# Mutating a minibinder against a Pseudomonadota conserved domain protein

The target was a conserved domain protein from Pseudomonadota, or possibly one domain of it.

Target sequence: MNGKQKEFLAKSGINLTDGLIYFSENERLYEKYLFRFLEEPTFPELFKAIEEDRREDARRAAHSLKGITATLGFTSLNTPVKAQEFDFKNGRWEEGNQYTDELKKEYARIISVLRAAKALEN

Starting binder sequence: LEEMIRVGLKLKADNDALEQYVEDNADDLYEALDTDDFDAMLEEYDEESQSILRQLQAIVRFYRR

Computed backbone of the complex, before any changes:
Amino acid sequence: MNGKQKEFLAKSGINLTDGLIYFSENERLYEKYLFRFLEEPTFPELFKAIEEDRREDARRAAHSLKGITATLGFTSLNTPVKAQEFDFKNGRWEEGNQYTDELKKEYARIISVLRAAKALEN
Amino acid sequence: LEEMIRVGLKLKADNDALEQYVEDNADDLYEALDTDDFDAMLEEYDEESQSILRQLQAIVRFYRR
Repeated sequence: MNGKQKEFLAKSGINLTDGLIYFSENERLYEKYLFRFLEEPTFPELFKAIEEDRREDARRAAHSLKGITATLGFTSLNTPVKAQEFDFKNGRWEEGNQYTDELKKEYARIISVLRAAKALEN
Repeated sequence: LEEMIRVGLKLKADNDALEQYVEDNADDLYEALDTDDFDAMLEEYDEESQSILRQLQAIVRFYRR
């Protein structure tokens, strides 16, 4: 990952410092999983499970996304999805769903940011 | 955990081998490392062990149970 990509990602709100801490400064692995997020199905699965009122599936997806977003440094996704998972695991379905619109907006933005950063590769 | 540290340290210079180890042992690694007490548990280990445990935790989060 070149300096222009790093600067753009940081300015777009991605916490590269935290991501590299989780990957123990293995930048090649961090970059691999960072861009693989473009193909990661779990946010679409979360949103579909919520739409279909599949509560256990939604709780499991939110839990997975809590770990994934923390690991990649997606703070703007991690904060609301952690709160959503906490409500879902405690049986507070309606409360947890208050975060869904925020998550959809931020997910779309993060996807756009990652696509733009990938275009800066060369 | 001691074996996971030992294997992880052996493989740390080879990303493909490290990822294969995590994929092959995902259920055990996820159970051991995806815990609320992870950060507190790390304090019991030296820096080299902490480093590899963090890396194993990060990778296994991308392998679903």

All structures and outcomes here are computed predictions, with no experiment behind them.

## Helices 2 and 4

The first mutant, N15Y with R61N, underperformed in silico against the starting design, which remained the reference. On binder helix 2, Y15 kept the hydrogen bond to target N26 but leaned against target N26 and R28 instead of L29. On helix 4, N61 still touched target G67 but lost arginine's hydrogen bond to target T71, probably for lack of reach. Either mutation could have been responsible.

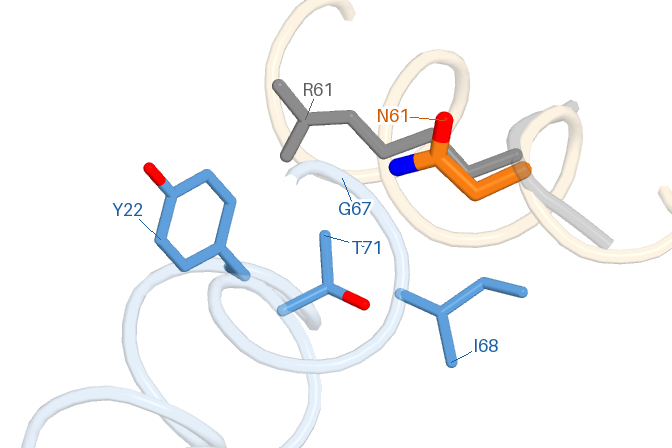
R61N beside target Y22, G67, I68 and T71, with the old side chain in gray, the new one in orange and target residues in blue. Throughout, dashed lines are the polar contacts of just the one model drawn; some don't hold up in repeat predictions, and the text doesn't count them.

N15H, E19L, Y63I and R64G together were predicted to be very harmful. The mutant could not be placed reliably, so only the old contacts offered clues. Binder E19 had lain against target L29, K32 and Y33, with a salt bridge to K32 and a hydrogen bond to Y33, and leucine can make neither bond. Glycine also removed the charge that had paired binder R64 with target E45.

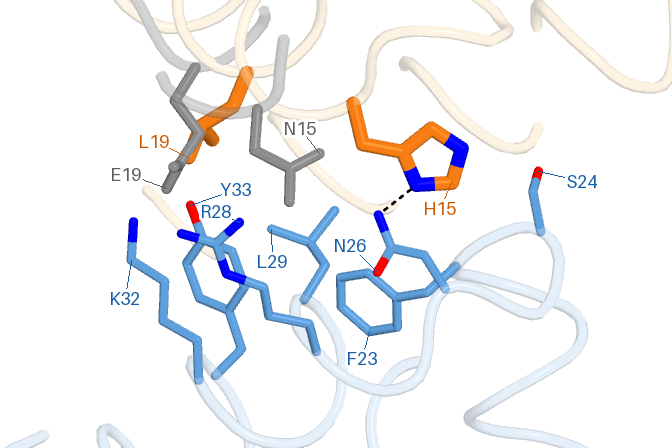
E19L and N15H near target N26, R28, L29, K32 and Y33.

Q55I alone outperformed the reference in silico and took its place. On helix 4, glutamine had rested against target L29, whereas isoleucine rested against target S24. Packing of binder A58 with target Y22 and of binder I59 with target L29 disappeared, so added contact did not explain the gain. A nonpolar side chain may simply have been easier to bury here than an amide.

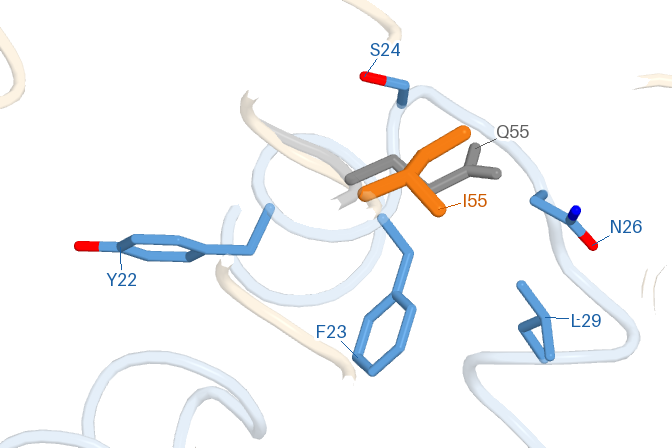
Q55I among target Y22, F23, S24, N26 and L29.

K10R with E47P was predicted to be harmless but brought no gain, and neither mutation was kept. These positions, on binder helices 1 and 4, made no lasting contact with the target before or after.

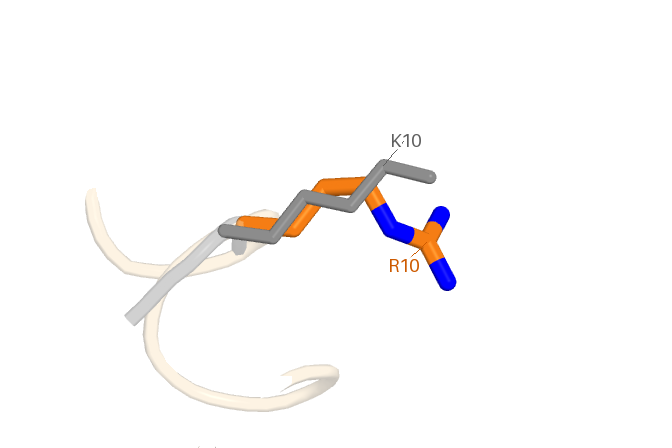
K10R, with no target residue near enough to draw.

## Around the target's S24 to Y33 stretch

N15D with M41E performed about as well as the reference in silico and was not carried forward. Binder D15 preserved asparagine's hydrogen bond to target N26 and its contact with target L29, while both D15 and its neighbor D16 formed salt bridges with target R28. Binder position 41 stayed out of the interface. Exposed charge pairs often yield little because water competes for them, which may have applied here.

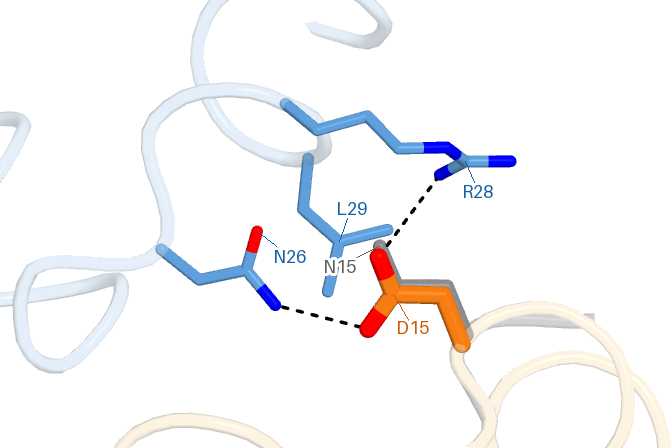
N15D beside target N26, R28 and L29.

The combination of S51Y, I55H, Y63W and R65S underperformed badly in silico, leaving no trustworthy model of the complex. Binder S51 had hydrogen-bonded to target S24, with binder I55 against the same residue, so two rings may have crowded that spot. The mutant also enlarged binder Y63, which had touched target Y33, and removed the charge that paired binder R65 with target E45.

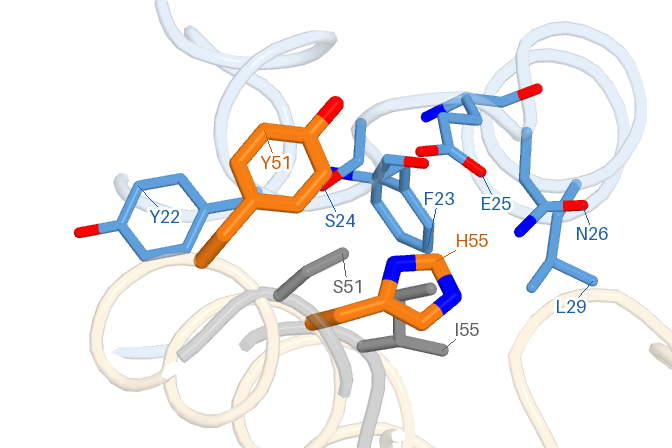
I55H and S51Y near target Y22, F23, S24, E25, N26 and L29.

D34K with Y63F was predicted to be harmful. In a binder loop, D34 had hydrogen-bonded to target H63, whereas lysine found no steady partner. Binder F63, lacking tyrosine's hydroxyl, only grazed target Y33 and R36. New contacts from binder R65 to target P41 and T42 apparently did not compensate.

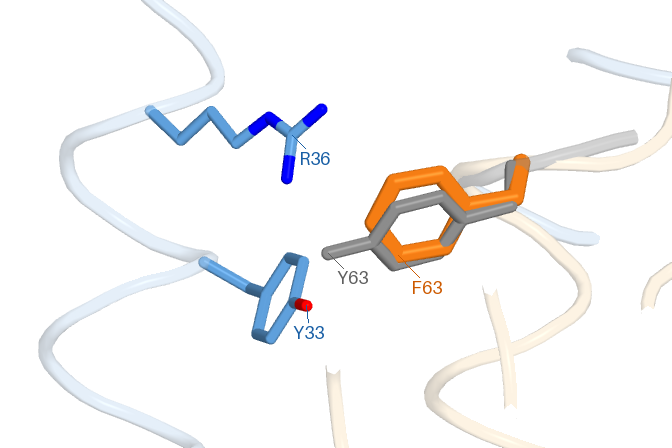
Y63F beside target Y33 and R36.

A mutant carrying N15D, D34L, S51T and R65E underperformed in silico. Binder D15 again paired with target R28, although without the hydrogen bond to target N26. The other mutations each removed polar links: L34 lost target H63, T51 merely brushed target S24, and E65 lost the salt bridge to target E45, whose charge it now shared. Together these losses plausibly outweighed the new pairing.

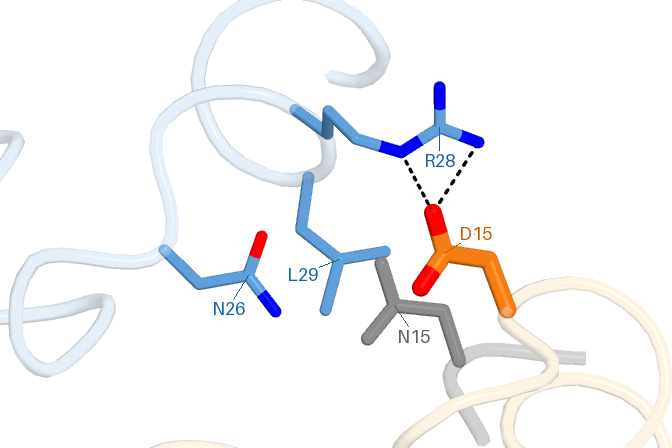
N15D with target N26, R28 and L29.

On its own, N15I was predicted to be harmful. Isoleucine still lay against target L29 but could not hydrogen-bond to target N26, and L29 exchanged its contact with binder E19 for one with binder I59. This suggested that position 15 suited a small polar group better than a branched hydrocarbon.

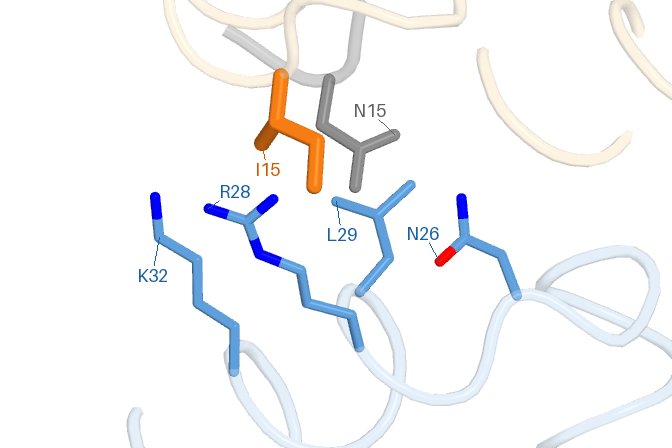
N15I near target N26, R28, L29 and K32.

Pairing E19I with A58P gave a mutant that underperformed by a wide margin in silico, and no dependable binding mode emerged. Isoleucine could not reproduce glutamate's bonds to target K32 and Y33. Binder A58 had sat against target F23 from within helix 4, where proline, lacking a backbone amide hydrogen, could distort the helix. Either problem might have sufficed.

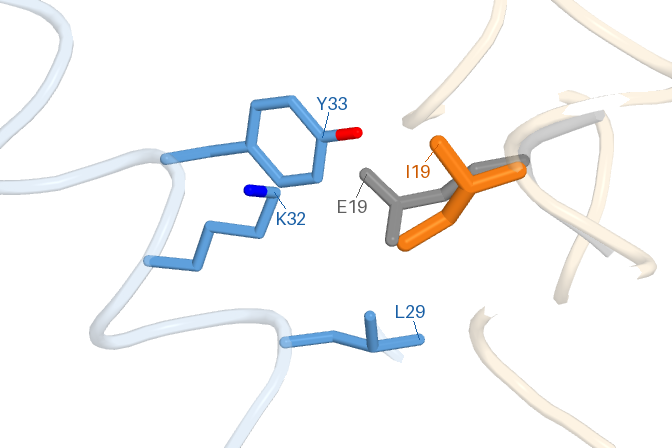
E19I facing target L29, K32 and Y33.

## Helix 4, its partners and the binder's loops

E19I, S51T, I55Q and F62V were jointly predicted to be very harmful, and the binder's placement became uncertain. Binder F62 had nestled among target Y33, I68, T71 and L72, a largely hydrophobic patch that valine is probably too small to fill. However, the mutant also gave up E19, altered S51 and reversed Q55I, so F62V could not be singled out.

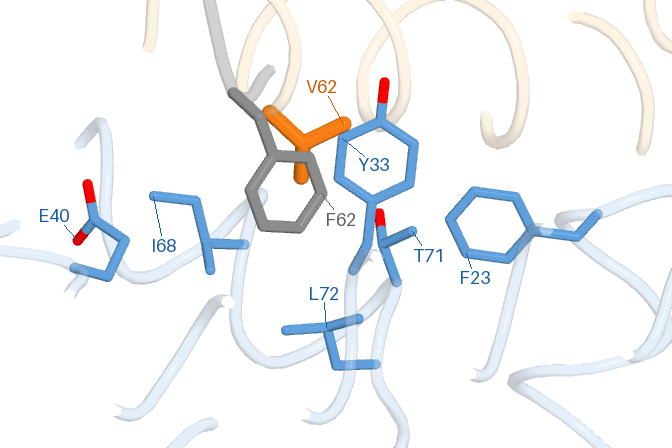
F62V among target F23, Y33, E40, I68, T71 and L72.

A13G was neutral in silico, and the reference stayed unchanged. Neither residue at this binder loop position engaged the target steadily. Binder I59 regained contact with target L29, to no evident benefit.

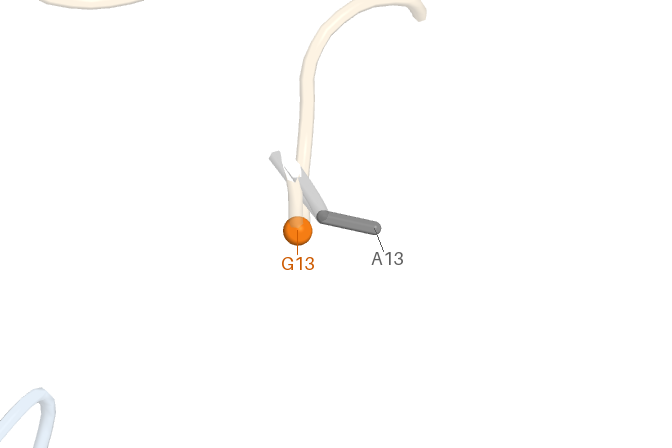
A13G, with no target residue close enough to show.

The mutant with Y30E, Q57F, F62D and Y63F underperformed severely in silico and yielded no reliable complex. Binder Y30 had only skimmed target H63 and S64, binder Q57 had lacked a steady partner, and binder Y63 had touched target Y33. F62D was the likeliest cause, though unproven, since burying a carboxylate beside target I68 and L72 would be costly.

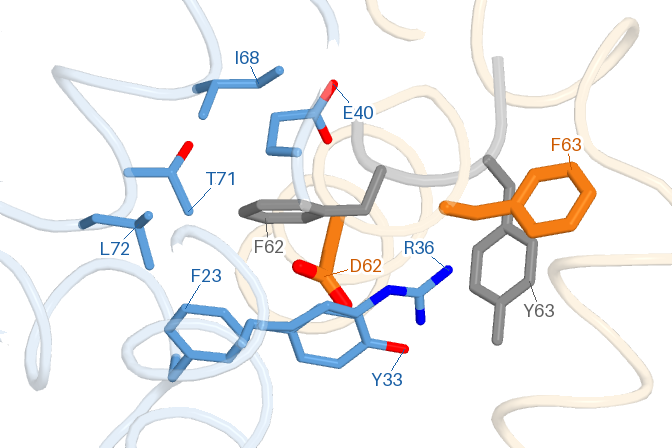
F62D and Y63F, laid onto the earlier design's pose, near target F23, Y33, R36, I68, T71 and L72.

I55M with R61A was predicted to be harmful. Binder M55 kept the contact with target S24, reached target F23 and made a backbone-to-backbone hydrogen bond with target Y22. Meanwhile, binder A61 lost arginine's contact with target G67 and its hydrogen bond to target T71. Because position 55 gained contacts, the shortening at 61 seemed the more probable cause.

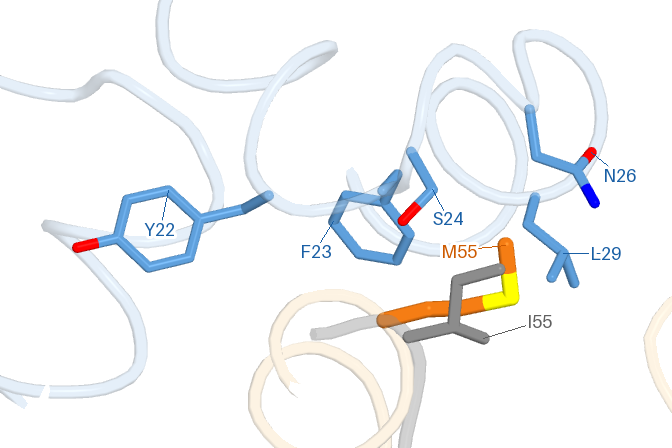
I55M among target Y22, F23, S24, N26 and L29.

Q57R with R64A outperformed the reference by a wide margin in silico, and both mutations were carried forward. Binder R57 lay against target Y22 where glutamine had made no steady contact, and arginine's flat, charged tip generally suits aromatic rings. Binder R64 had sat close to target R60, so alanine, itself out of contact, may have relieved repulsion between positive charges. Binder I59 also touched target L29 again. Neither mutation was tested alone, so the credit could not be divided.

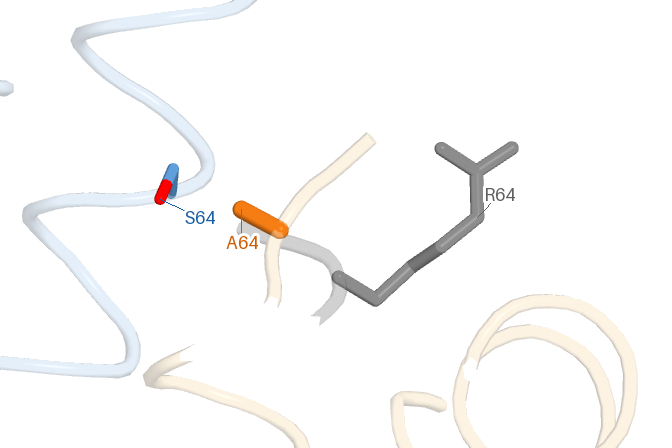
Binder mutation R64A beside target S64.

Against this new reference, N15D with R61F was predicted to be very harmful. Binder D15 kept its contacts with target N26 and L29 and added the salt bridge to target R28. Binder F61 covered target G67 but could not hydrogen-bond to target T71, and binder R57 and I59 lost their contacts with target Y22 and L29, respectively. Since N15D had been tolerated alongside M41E, suspicion fell on R61F.

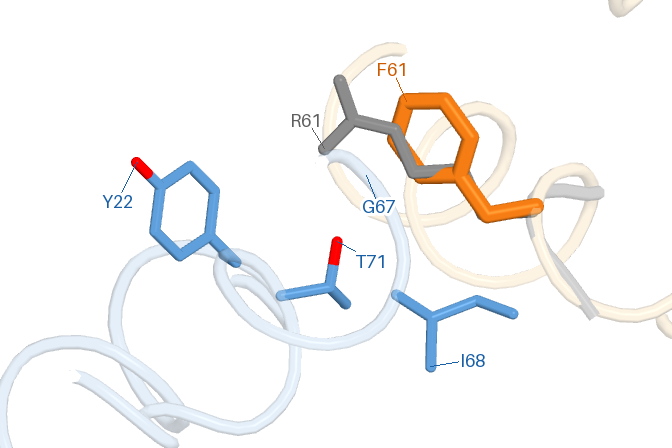
R61F near target Y22, G67, I68 and T71.

V7E, N15D, A40E and I55L together were predicted to be helpful, and this mutant became the reference. Binder positions 7 and 40 had no steady target contact before or after. Binder D15 added the salt bridge to target R28 while holding target N26 and L29, and binder L55 packed against the ring of target F23 rather than S24, a natural match for leucine. Binder S51 gained a backbone hydrogen bond to target S24, although binder R57 and I59 lost their packing. The benefit could not be assigned to any one mutation.

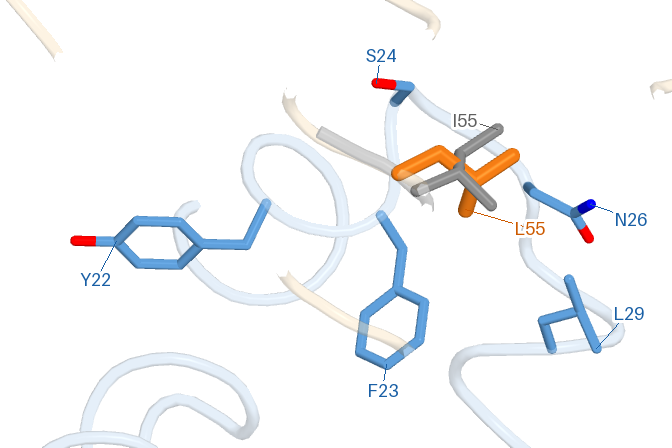
I55L among target Y22, F23, S24, N26 and L29.

R61L alone underperformed in silico and was not kept. Leucine preserved the contact with target G67 but lost the hydrogen bond to target T71. Asparagine, alanine and phenylalanine had lost the same bond, and this isolated mutation strengthened the inference that position 61 needed both length and a polar tip.

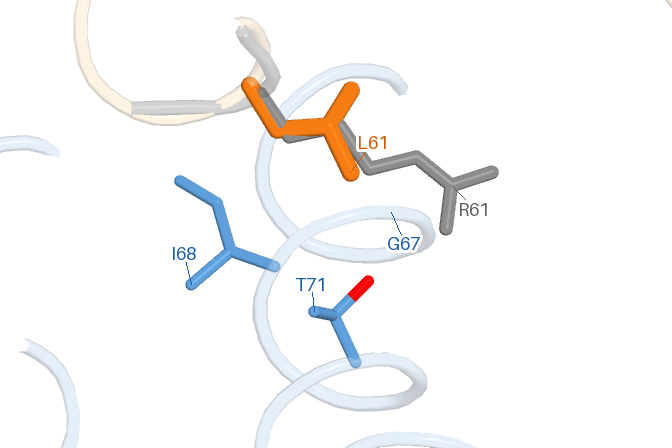
R61L beside target G67, I68 and T71.

## The interface as a whole

The best design carried V7E, N15D, A40E, Q55L (by way of isoleucine), Q57R and R64A. It far outperformed the starting design in silico, and its interface was predicted with confidence.

Final binder sequence: LEEMIREGLKLKADDDALEQYVEDNADDLYEALDTDDFDEMLEEYDEESQSILRLLRAIVRFYAR

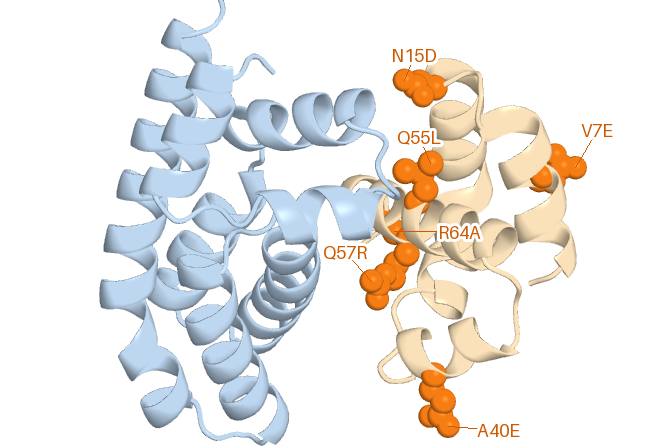
The whole final complex, with the target in pale blue, the binder in pale orange and side chains that differ from the start as orange spheres.

On binder helix 2, the predictions favored a small hydrogen-bonding residue at 15, facing target N26, with aspartate also able to pair with target R28. They favored keeping E19 against target L29, K32 and Y33. On helix 4, they favored leucine or isoleucine at 55 near target F23 and S24, a small A58 against target F23, arginine at 61 reaching target T71, and aromatic F62 among target Y33, I68 and L72. Binder D34, S51, Y63 and R65 supplied polar links to target H63, S24, Y33 and E45, respectively. Arginine at 57 and alanine at 64 were favored as a pair.

The clearest things to avoid, each seen in a single mutation, were branched hydrocarbon side chains that gave up the hydrogen bonds at binder positions 15 and 61. Combined mutants argued more tentatively against a nonpolar residue at 19, proline at 58, a small or charged residue at 62, bulky rings at 51 and 55, and positive charge beside target R60.